# Fitting an antibody to a DNA primase/nucleoside triphosphatase domain

How do you cover a greasy patch on a protein without stranding the charges around it? That was the problem posed by our target, a DNA primase/nucleoside triphosphatase C-terminal domain-containing protein from Eubacteriales, whose largely helical site mixed hydrocarbon side chains with acidic and basic ones.

Target sequence: MLNVNAIENDLYAKVCDGFAEYAEKRLIKYQSVLDFLRATDLKAIVNLTTGQVYELYVGFCESRGYEKLEHTVFSRTICECGFQTHHLIKTVNGKRKKNIYFTMW

Starting antibody Fv: VH: EVQLVESGGGLVQPGGSLRLSCAASGFTFDYDIVHWVRQSPGKGLEWVARIVLGNGKTRYADSVKGRFTISADTSKNTAYLQMNSLRAEDTAIYYCSRADPYLFDPLAYWGQGTLVTVSS VL: DIQMTQSPILLSASVGDRVTITCRASQDILFAVAWYQQRTNGSPRLLIYSSSNLQSGVPSRFSGSRSGTDFTLTISSLQPEDEADYYCQQNFRSPYTFGAGTKVEIK

Predicted complex (target, then binder):
Amino acid sequence: MLNVNAIENDLYAKVCDGFAEYAEKRLIKYQSVLDFLRATDLKAIVNLTTGQVYELYVGFCESRGYEKLEHTVFSRTICECGFQTHHLIKTVNGKRKKNIYFTMW
Amino acid sequence: EVQLVESGGGLVQPGGSLRLSCAASGFTFDYDIVHWVRQSPGKGLEWVARIVLGNGKTRYADSVKGRFTISADTSKNTAYLQMNSLRAEDTAIYYCSRADPYLFDPLAYWGQGTLVTVSS
Amino acid sequence: DIQMTQSPILLSASVGDRVTITCRASQDILFAVAWYQQRTNGSPRLLIYSSSNLQSGVPSRFSGSRSGTDFTLTISSLQPEDEADYYCQQNFRSPYTFGAGTKVEIK
């Protein structure tokens, strides 16, 4: 049985490679998202709501001097890299809450 | 060995100007992010400014905006903080710092600091 | 601006004690907190980034954690060389504000 964390990390690496190829073909207009993904741990993406991930991306852009993409464009760009969005129920501060998350399935 | 050395501090009267330098050794400034942070008894540690060397983008704290200018000369491996219209509340030890390339750029390298005193 | 409220201001403890320092952010900043140590006459030194990641070269007795907007730096067994000032910083949004600091003294 393969290690679940190893599988997740391998899928993340493949997603990042696919996005880099896509960005090069489109004249690097999505460079801020690529650099964000490279600087970010996969666990930070899949353990936060899509809104929280976008807020990390906004802070990253501010820190690195990028012009941020709008939330919908950012989410679409992430999903073009192989992520999907799903409603998931997770325990947050001891309470079960339904939110939208990025997933890799 | 990575080192940052600040210089250019000193005593200056209110309204005066001073230019601080941050010389780097043991690495080359090229795509780094350089910050200035100051420390005073009244305000503790206070972030002042940052410059992104790869694209030249700057950001300043509101308390210094319009009076201070951060810049860099990558050929001299040096960052600068030009301080104009100095006020007594600008009195502090000024540190330059280089962020590591982690998310949100934690301040991993710090110089020894240079003292700026603004007094009549 | 995001406020970082740090407590206690002064902490006196013995070698071997477990020491805990807390910062509270005035708004949600996710995990975007760094912790710094500053010894007398020294420059700040990065200990912890992204609320819980140990910086290379920092002893494993240092750890960081997050619960909501409350962030904690822990020294599991205080050593004499840990006598210093400690600061938290949020790096979620500019201006990247610091806590007021905690002085840790050895009894």

Every structure and outcome here was computed, not measured. Antibody residues carry HC or LC, for heavy or light chain, and unprefixed residues belong to the target. Numbering runs sequentially along each chain.

At the outset, the light chain lay against Gln52, Glu55 and Leu56, HC CDR-H2 met Glu62 through Gly65, and HC CDR-H3 reached from Phe36 to Arg64. Each mutant was built on the baseline, the best design so far, and compared with it.

## 1. HC F104L/LC R93Y

With HC F104L/LC R93Y, the modelled interface deteriorated severely. HC Phe104, in CDR-H3, had rested on Leu56 and Gly59, while LC Arg93, in CDR-L3, had formed a salt bridge and a backbone hydrogen bond with Glu55. Losing the ring, the charge or both may have mattered, but no reliable pose emerged to tell us.

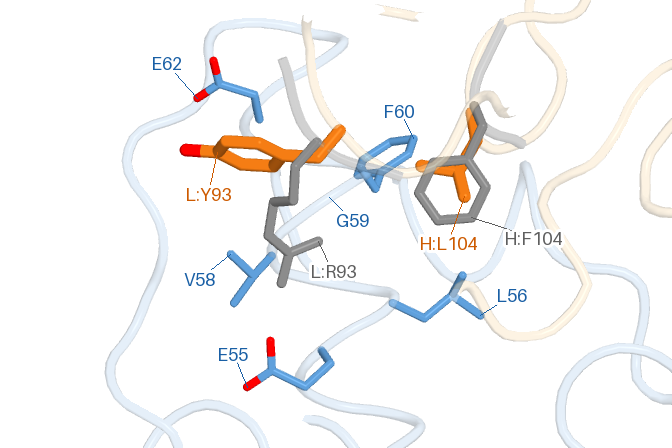
HC F104L/LC R93Y near Glu55, Leu56 and Gly59, with old side chains gray, new ones orange and target residues blue. In every panel, a dashed line is a polar contact in that particular model; the text counts only contacts that most of the models share.

## 2. LC L30I/F31I

LC L30I/F31I ranked higher and became the baseline. In CDR-L1, LC Ile30 kept leucine's contacts with Gln52 and Leu56 and added Leu48. LC Ile31 stayed on Leu56 but gave up Ala44. LC Phe92 also settled onto Leu56, while HC Phe104 left Gly59. Compact, branched side chains seemed to suit this hydrophobic patch, though the pair shared the credit.

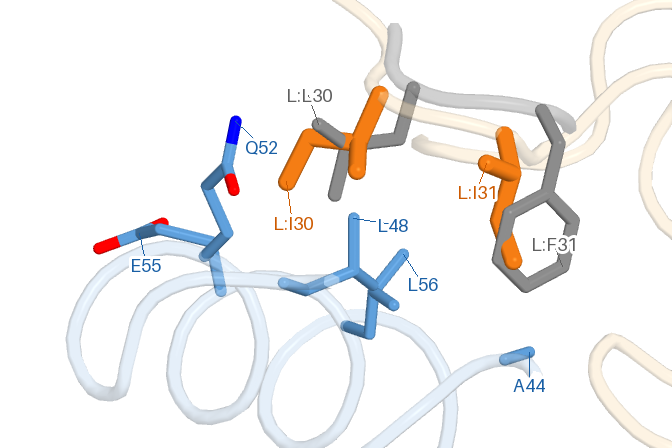
LC L30I/F31I beside Ala44, Leu48, Gln52 and Leu56.

## 3. HC F104Y/LC I30L

HC F104Y/LC I30L came out behind in the prediction. HC Tyr104 gained a hydrogen bond to the Leu56 backbone and touched Gly59. But restoring LC Leu30 surrendered Leu48, and LC Phe92 slipped off Leu56. The lost packing may have outweighed the new bond.

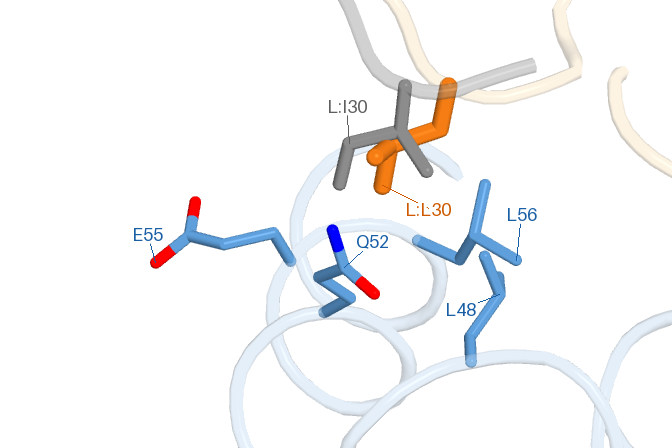
LC I30L beside Leu48, Gln52 and Leu56.

## 4. LC I31Y/Y96F

LC I31Y/Y96F was predicted to be very damaging. LC Ile31 had packed on Leu56, whereas LC Tyr96, in CDR-L3, had only grazed Glu62 and Ser63. One replacement added bulk and the other removed a hydroxyl, but the mutant could not be placed with confidence, so the cause stayed open.

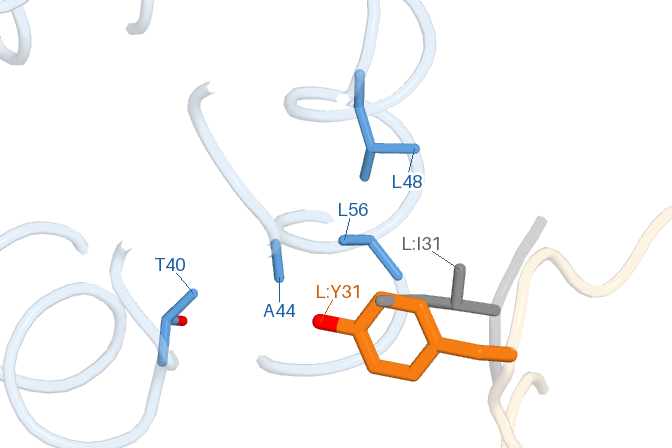
LC I31Y near Thr40, Ala44, Leu48 and Leu56.

## 5. HC Y102I/LC I30L

The mutant HC Y102I/LC I30L ranked far lower. HC Tyr102, in CDR-H3, had merely brushed Ala39, and isoleucine did little more. LC Leu30 again missed Leu48, and both LC Ile31 and LC Phe92 lost Leu56. That loosening plausibly hurt, although the tyrosine might also have supported its own loop.

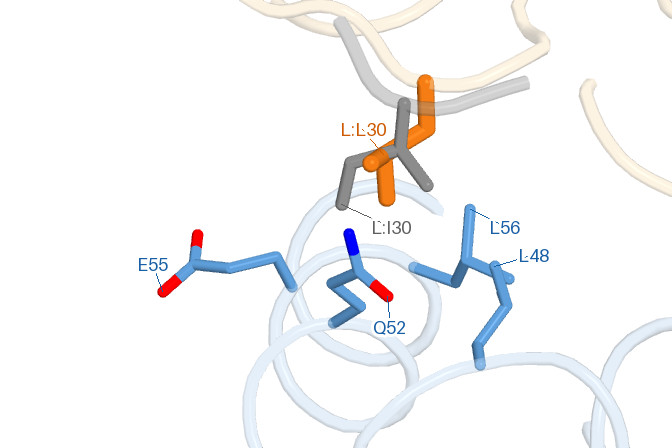
LC I30L with Leu48, Gln52, Glu55 and Leu56.

## 6. HC F104M/LC I30E

HC F104M/LC I30E made the modelled interface deteriorate. HC Met104 traded Leu56 for Gly59. LC Glu30 hydrogen-bonded to Gln52 and still touched Leu56, but lost Leu48. A carboxylate beside leucines, close to acidic Glu55, was probably an awkward guest.

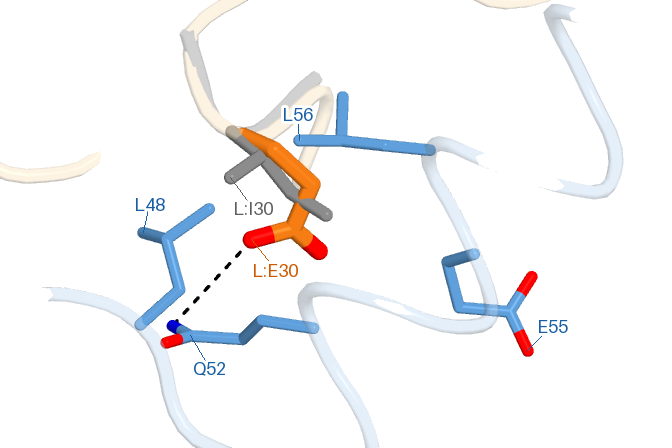
LC I30E among Leu48, Gln52, Glu55 and Leu56.

## 7. HC D105N/LC A32P

HC D105N/LC A32P fell far behind in the prediction. HC Asp105, in CDR-H3, had hydrogen-bonded to Ser63 and formed a salt bridge with Arg64; neutral asparagine hydrogen-bonded to both. LC Pro32 reached Leu56, where alanine had made no lasting contact, and the pose shifted. Was it the lost charge, or proline constraining CDR-L1? This pair could not say.

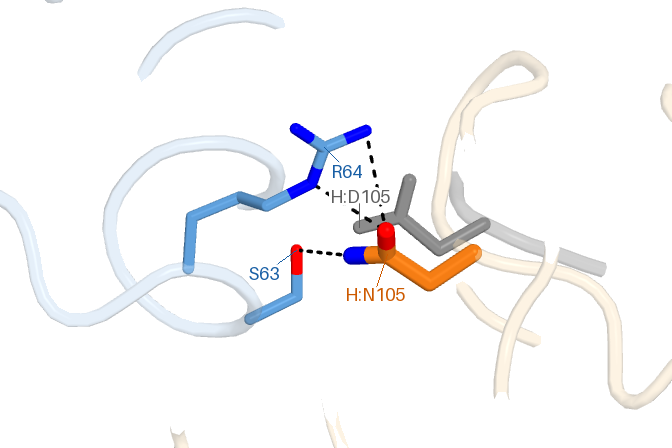
HC D105N beside Ser63 and Arg64.

## 8. HC V52L/P101H

HC V52L/P101H ranked lower. HC Leu52, in CDR-H2, packed on Arg64 as valine had, but HC His101, in CDR-H3, lost proline's backbone hydrogen bond to that residue. HC Arg50, HC Asn55 and HC Lys57 also let go of Ser63, Arg64 and Gly65, respectively. The larger side chains may have displaced the loops from this helix end.

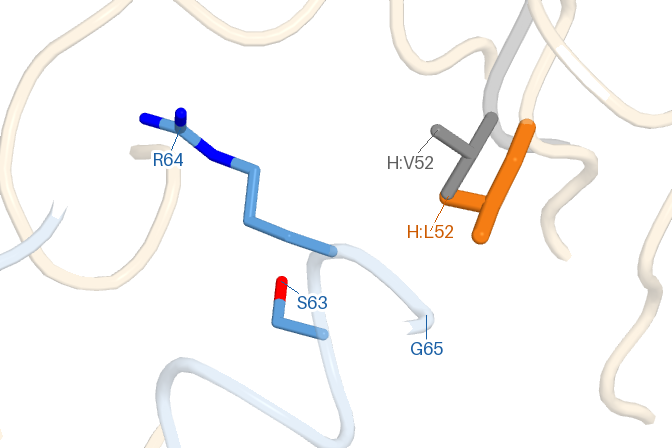
HC V52L near Ser63, Arg64 and Gly65.

## 9. HC R59N/LC R93Y

The prediction marked HC R59N/LC R93Y as damaging. HC Asn59, in CDR-H2, abandoned arginine's salt bridge with Glu62, and LC Tyr93 abandoned the one with Glu55. HC Arg50 and LC Ser94 lost their hydrogen bonds to Glu62 too. Modest new packing elsewhere apparently could not compensate for leaving the glutamates without partners.

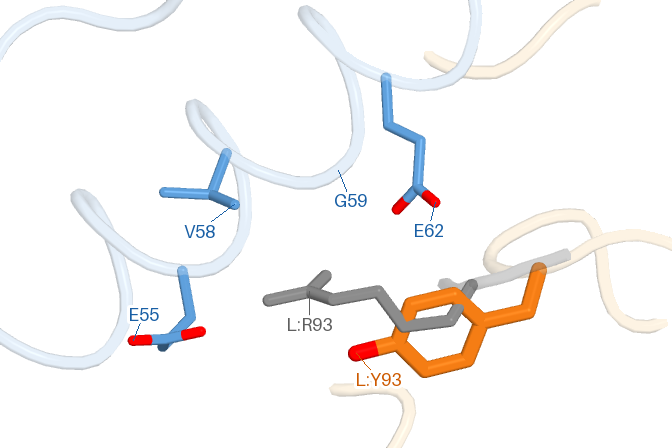
LC R93Y near Glu55, Val58 and Glu62.

## 10. HC R50L/R59E

For HC R50L/R59E, the modelled interface deteriorated. HC Arg50, in CDR-H2, had hydrogen-bonded to the backbone of Glu62 and Ser63, something a leucine side chain cannot do. HC Glu59 put a negative charge beside Glu62, probably exchanging attraction for repulsion. HC Lys57 picked up the Glu62 backbone, but LC Ser94 lost its bond to that residue.

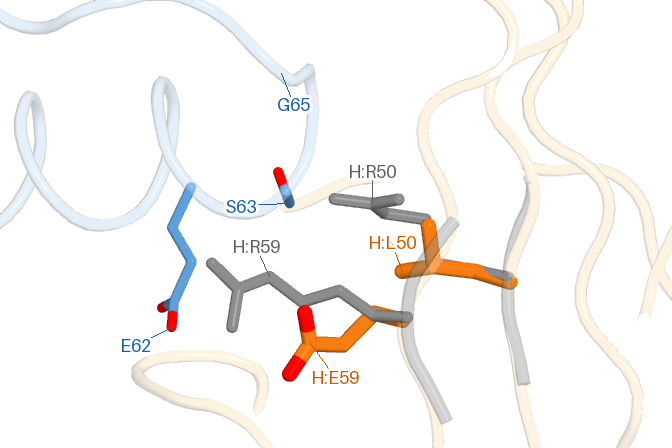
HC R50L/R59E facing Glu62, Ser63 and Gly65.

## 11. LC F92L/R93I

LC F92L/R93I finished behind the baseline in the prediction. In CDR-L3, LC Leu92 retained Leu56 but lost the ring's contact with Glu55. LC Ile93 made no stable contact, forfeiting arginine's hold on Glu55 and Val58. LC Ile30 now touched Glu55, but hydrocarbon was presumably a poor substitute for a countercharge.

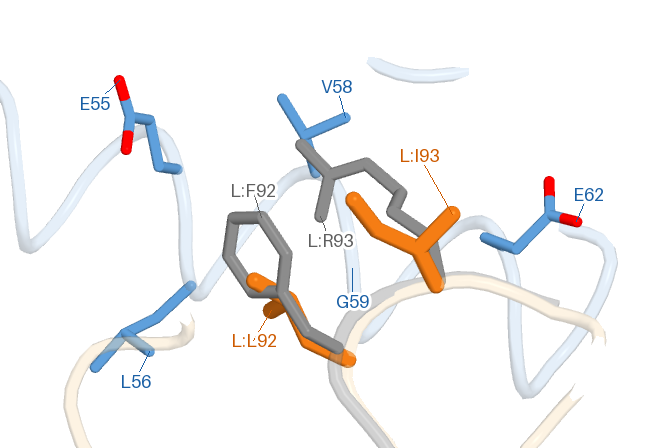
LC F92L/R93I along Glu55, Leu56 and Val58.

## 12. LC N53R/Y96L

LC N53R/Y96L was predicted to be tolerated, ranking about level, and was not kept. In CDR-L2, LC Arg53 replaced asparagine's hydrogen bond to Asp41 with packing and a salt bridge. LC Leu96 lost tyrosine's faint touch on Glu62 and Ser63. Either the effects cancelled, or an exposed salt bridge added little.

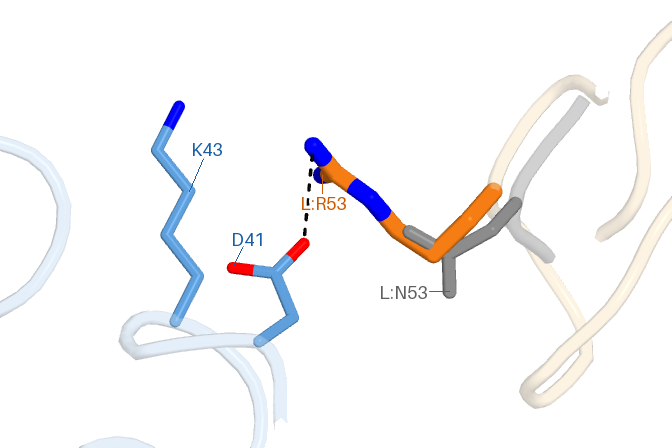
LC N53R near Asp41 and Lys43.

## 13. HC D105N/LC S94L

With HC D105N/LC S94L, the modelled interface improved, giving a new baseline. LC Leu94, in CDR-L3, kept serine's backbone hydrogen bond to Glu62 and added packing against it. HC Asn105 made no steady contact, yet the backbones of HC Asp100 and HC Leu103 now bonded to Arg64, which HC Asn55 released. HC Phe104 took over Phe36 from HC Leu103, which also lost Ala39.

So the Arg64 salt bridge was dispensable here, perhaps because backbone groups stood in. That cast suspicion on the proline in mutant 7, without proving it responsible.

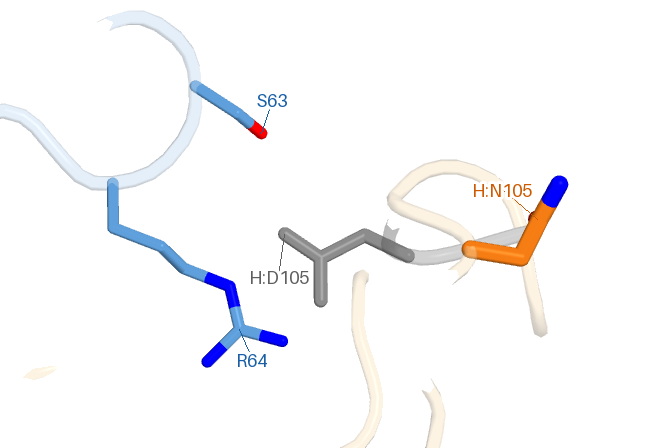
HC D105N with Ser63 and Arg64.

## 14. HC P106Q/LC L94K

HC P106Q/LC L94K ranked much lower. You might expect lysine to welcome Glu62, but LC Lys94 scarcely touched it, losing leucine's packing and backbone bond. HC Gln106 lost proline's light contact with Ser63, and HC Phe104 lost a backbone bond to Ala39. Removing the proline may have relaxed a useful CDR-H3 shape.

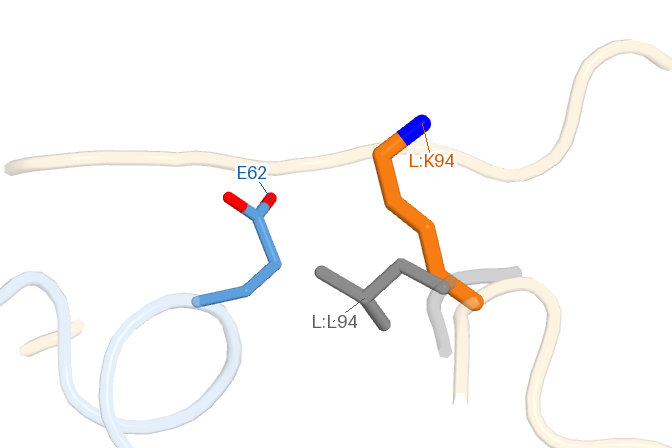
LC L94K beside Glu62.

## 15. HC A99S/LC R93K

The replacements HC A99S/LC R93K were predicted to be severely damaging. HC Ser99, in CDR-H3, lost alanine's marginal contact with Arg64, and HC Asp100 lost its bond there. LC Lys93 kept the positive charge yet left Glu55 and Val58. Arginine's reach and broad hydrogen-bonding group probably mattered beyond charge alone.

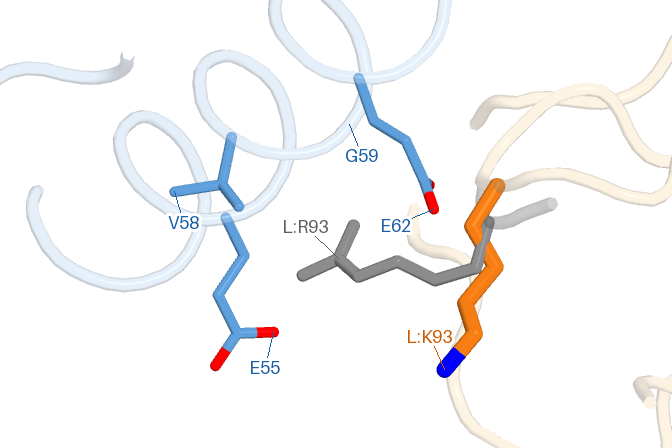
LC R93K near Glu55, Val58 and Glu62.

## 16. HC A99I/LC Y96W

HC A99I/LC Y96W came out ahead in the prediction and was carried forward. HC Ile99 packed on Arg64, which alanine had hardly reached. LC Trp96 packed on Ser63 in place of tyrosine's hydrogen bond, and HC Asn105 now supplied a bond to Ser63. HC Asp100 again lost Arg64. Together, the larger side chains seemed to fill spare room at the helix end.

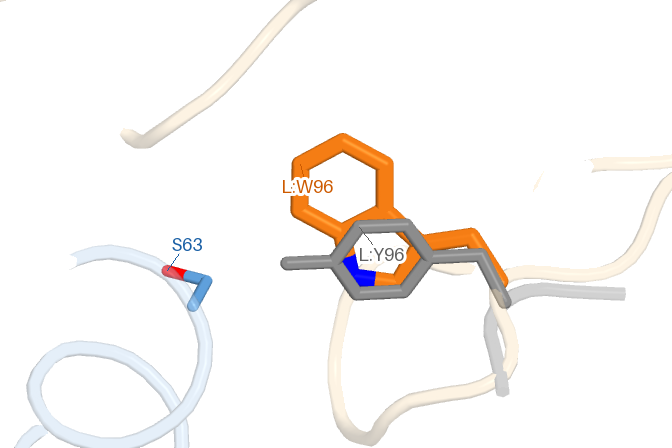
LC Y96W beside Ser63.

## 17. HC F104Y/LC D28G

HC F104Y/LC D28G left the ranking essentially unchanged, so the baseline stood. HC Tyr104 preserved phenylalanine's contacts with Phe36, Ala39, Leu56 and Phe60 and added a hydrogen bond to the Leu56 backbone. Neither LC Asp28 nor LC Gly28, in CDR-L1, engaged the target. HC Asn105 lost Arg64 and LC Arg93 lost Gly59, possibly offsetting the gain. Tyrosine's acceptability here hinted that LC I30L had been the liability in mutant 3, though the backgrounds differed.

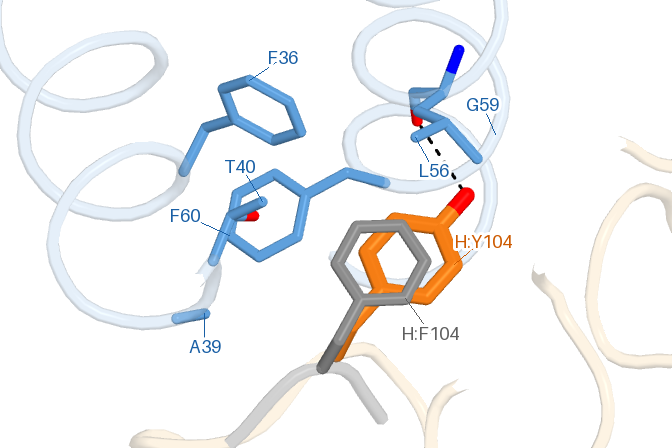
HC F104Y among Phe36, Ala39, Leu56 and Phe60.

## What the predictions favored

The best design was mutant 16, carrying HC A99I/D105N and LC L30I/F31I/S94L/Y96W. It ranked far above the start, with a confidently predicted interface.

Final sequence: VH: EVQLVESGGGLVQPGGSLRLSCAASGFTFDYDIVHWVRQSPGKGLEWVARIVLGNGKTRYADSVKGRFTISADTSKNTAYLQMNSLRAEDTAIYYCSRIDPYLFNPLAYWGQGTLVTVSS VL: DIQMTQSPILLSASVGDRVTITCRASQDIIIAVAWYQQRTNGSPRLLIYSSSNLQSGVPSRFSGSRSGTDFTLTISSLQPEDEADYYCQQNFRLPWTFGAGTKVEIK

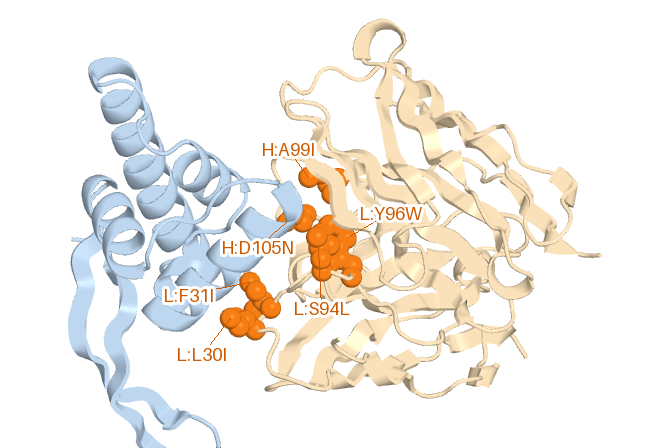
The final complex, with the target pale blue, the binder pale orange and side chains differing from the start as orange spheres.

Because replacements came in pairs, each single-position preference remained an inference. On the hydrophobic patch, the predictions favored LC Ile30 reaching Leu48, LC Ile31 and LC Phe92 covering Leu56, and an aromatic ring at HC 104 against Phe36, Leu56 and Phe60.

On the acidic side, they favored arginines: LC Arg93 for Glu55, HC Arg59 for Glu62, and HC Arg50 for the backbone of Glu62 and Ser63. Around the helix end, they favored bulky packing from LC Leu94, LC Trp96 and HC Ile99, with Arg64 held by the CDR-H3 backbone and neutral HC Asn105.

The changes to avoid, on this computed evidence, were replacing those arginines, even with lysine at LC 93, putting carboxylates beside Glu62 or the leucine patch, and giving up Leu48 packing. Adding or removing loop prolines also called for caution.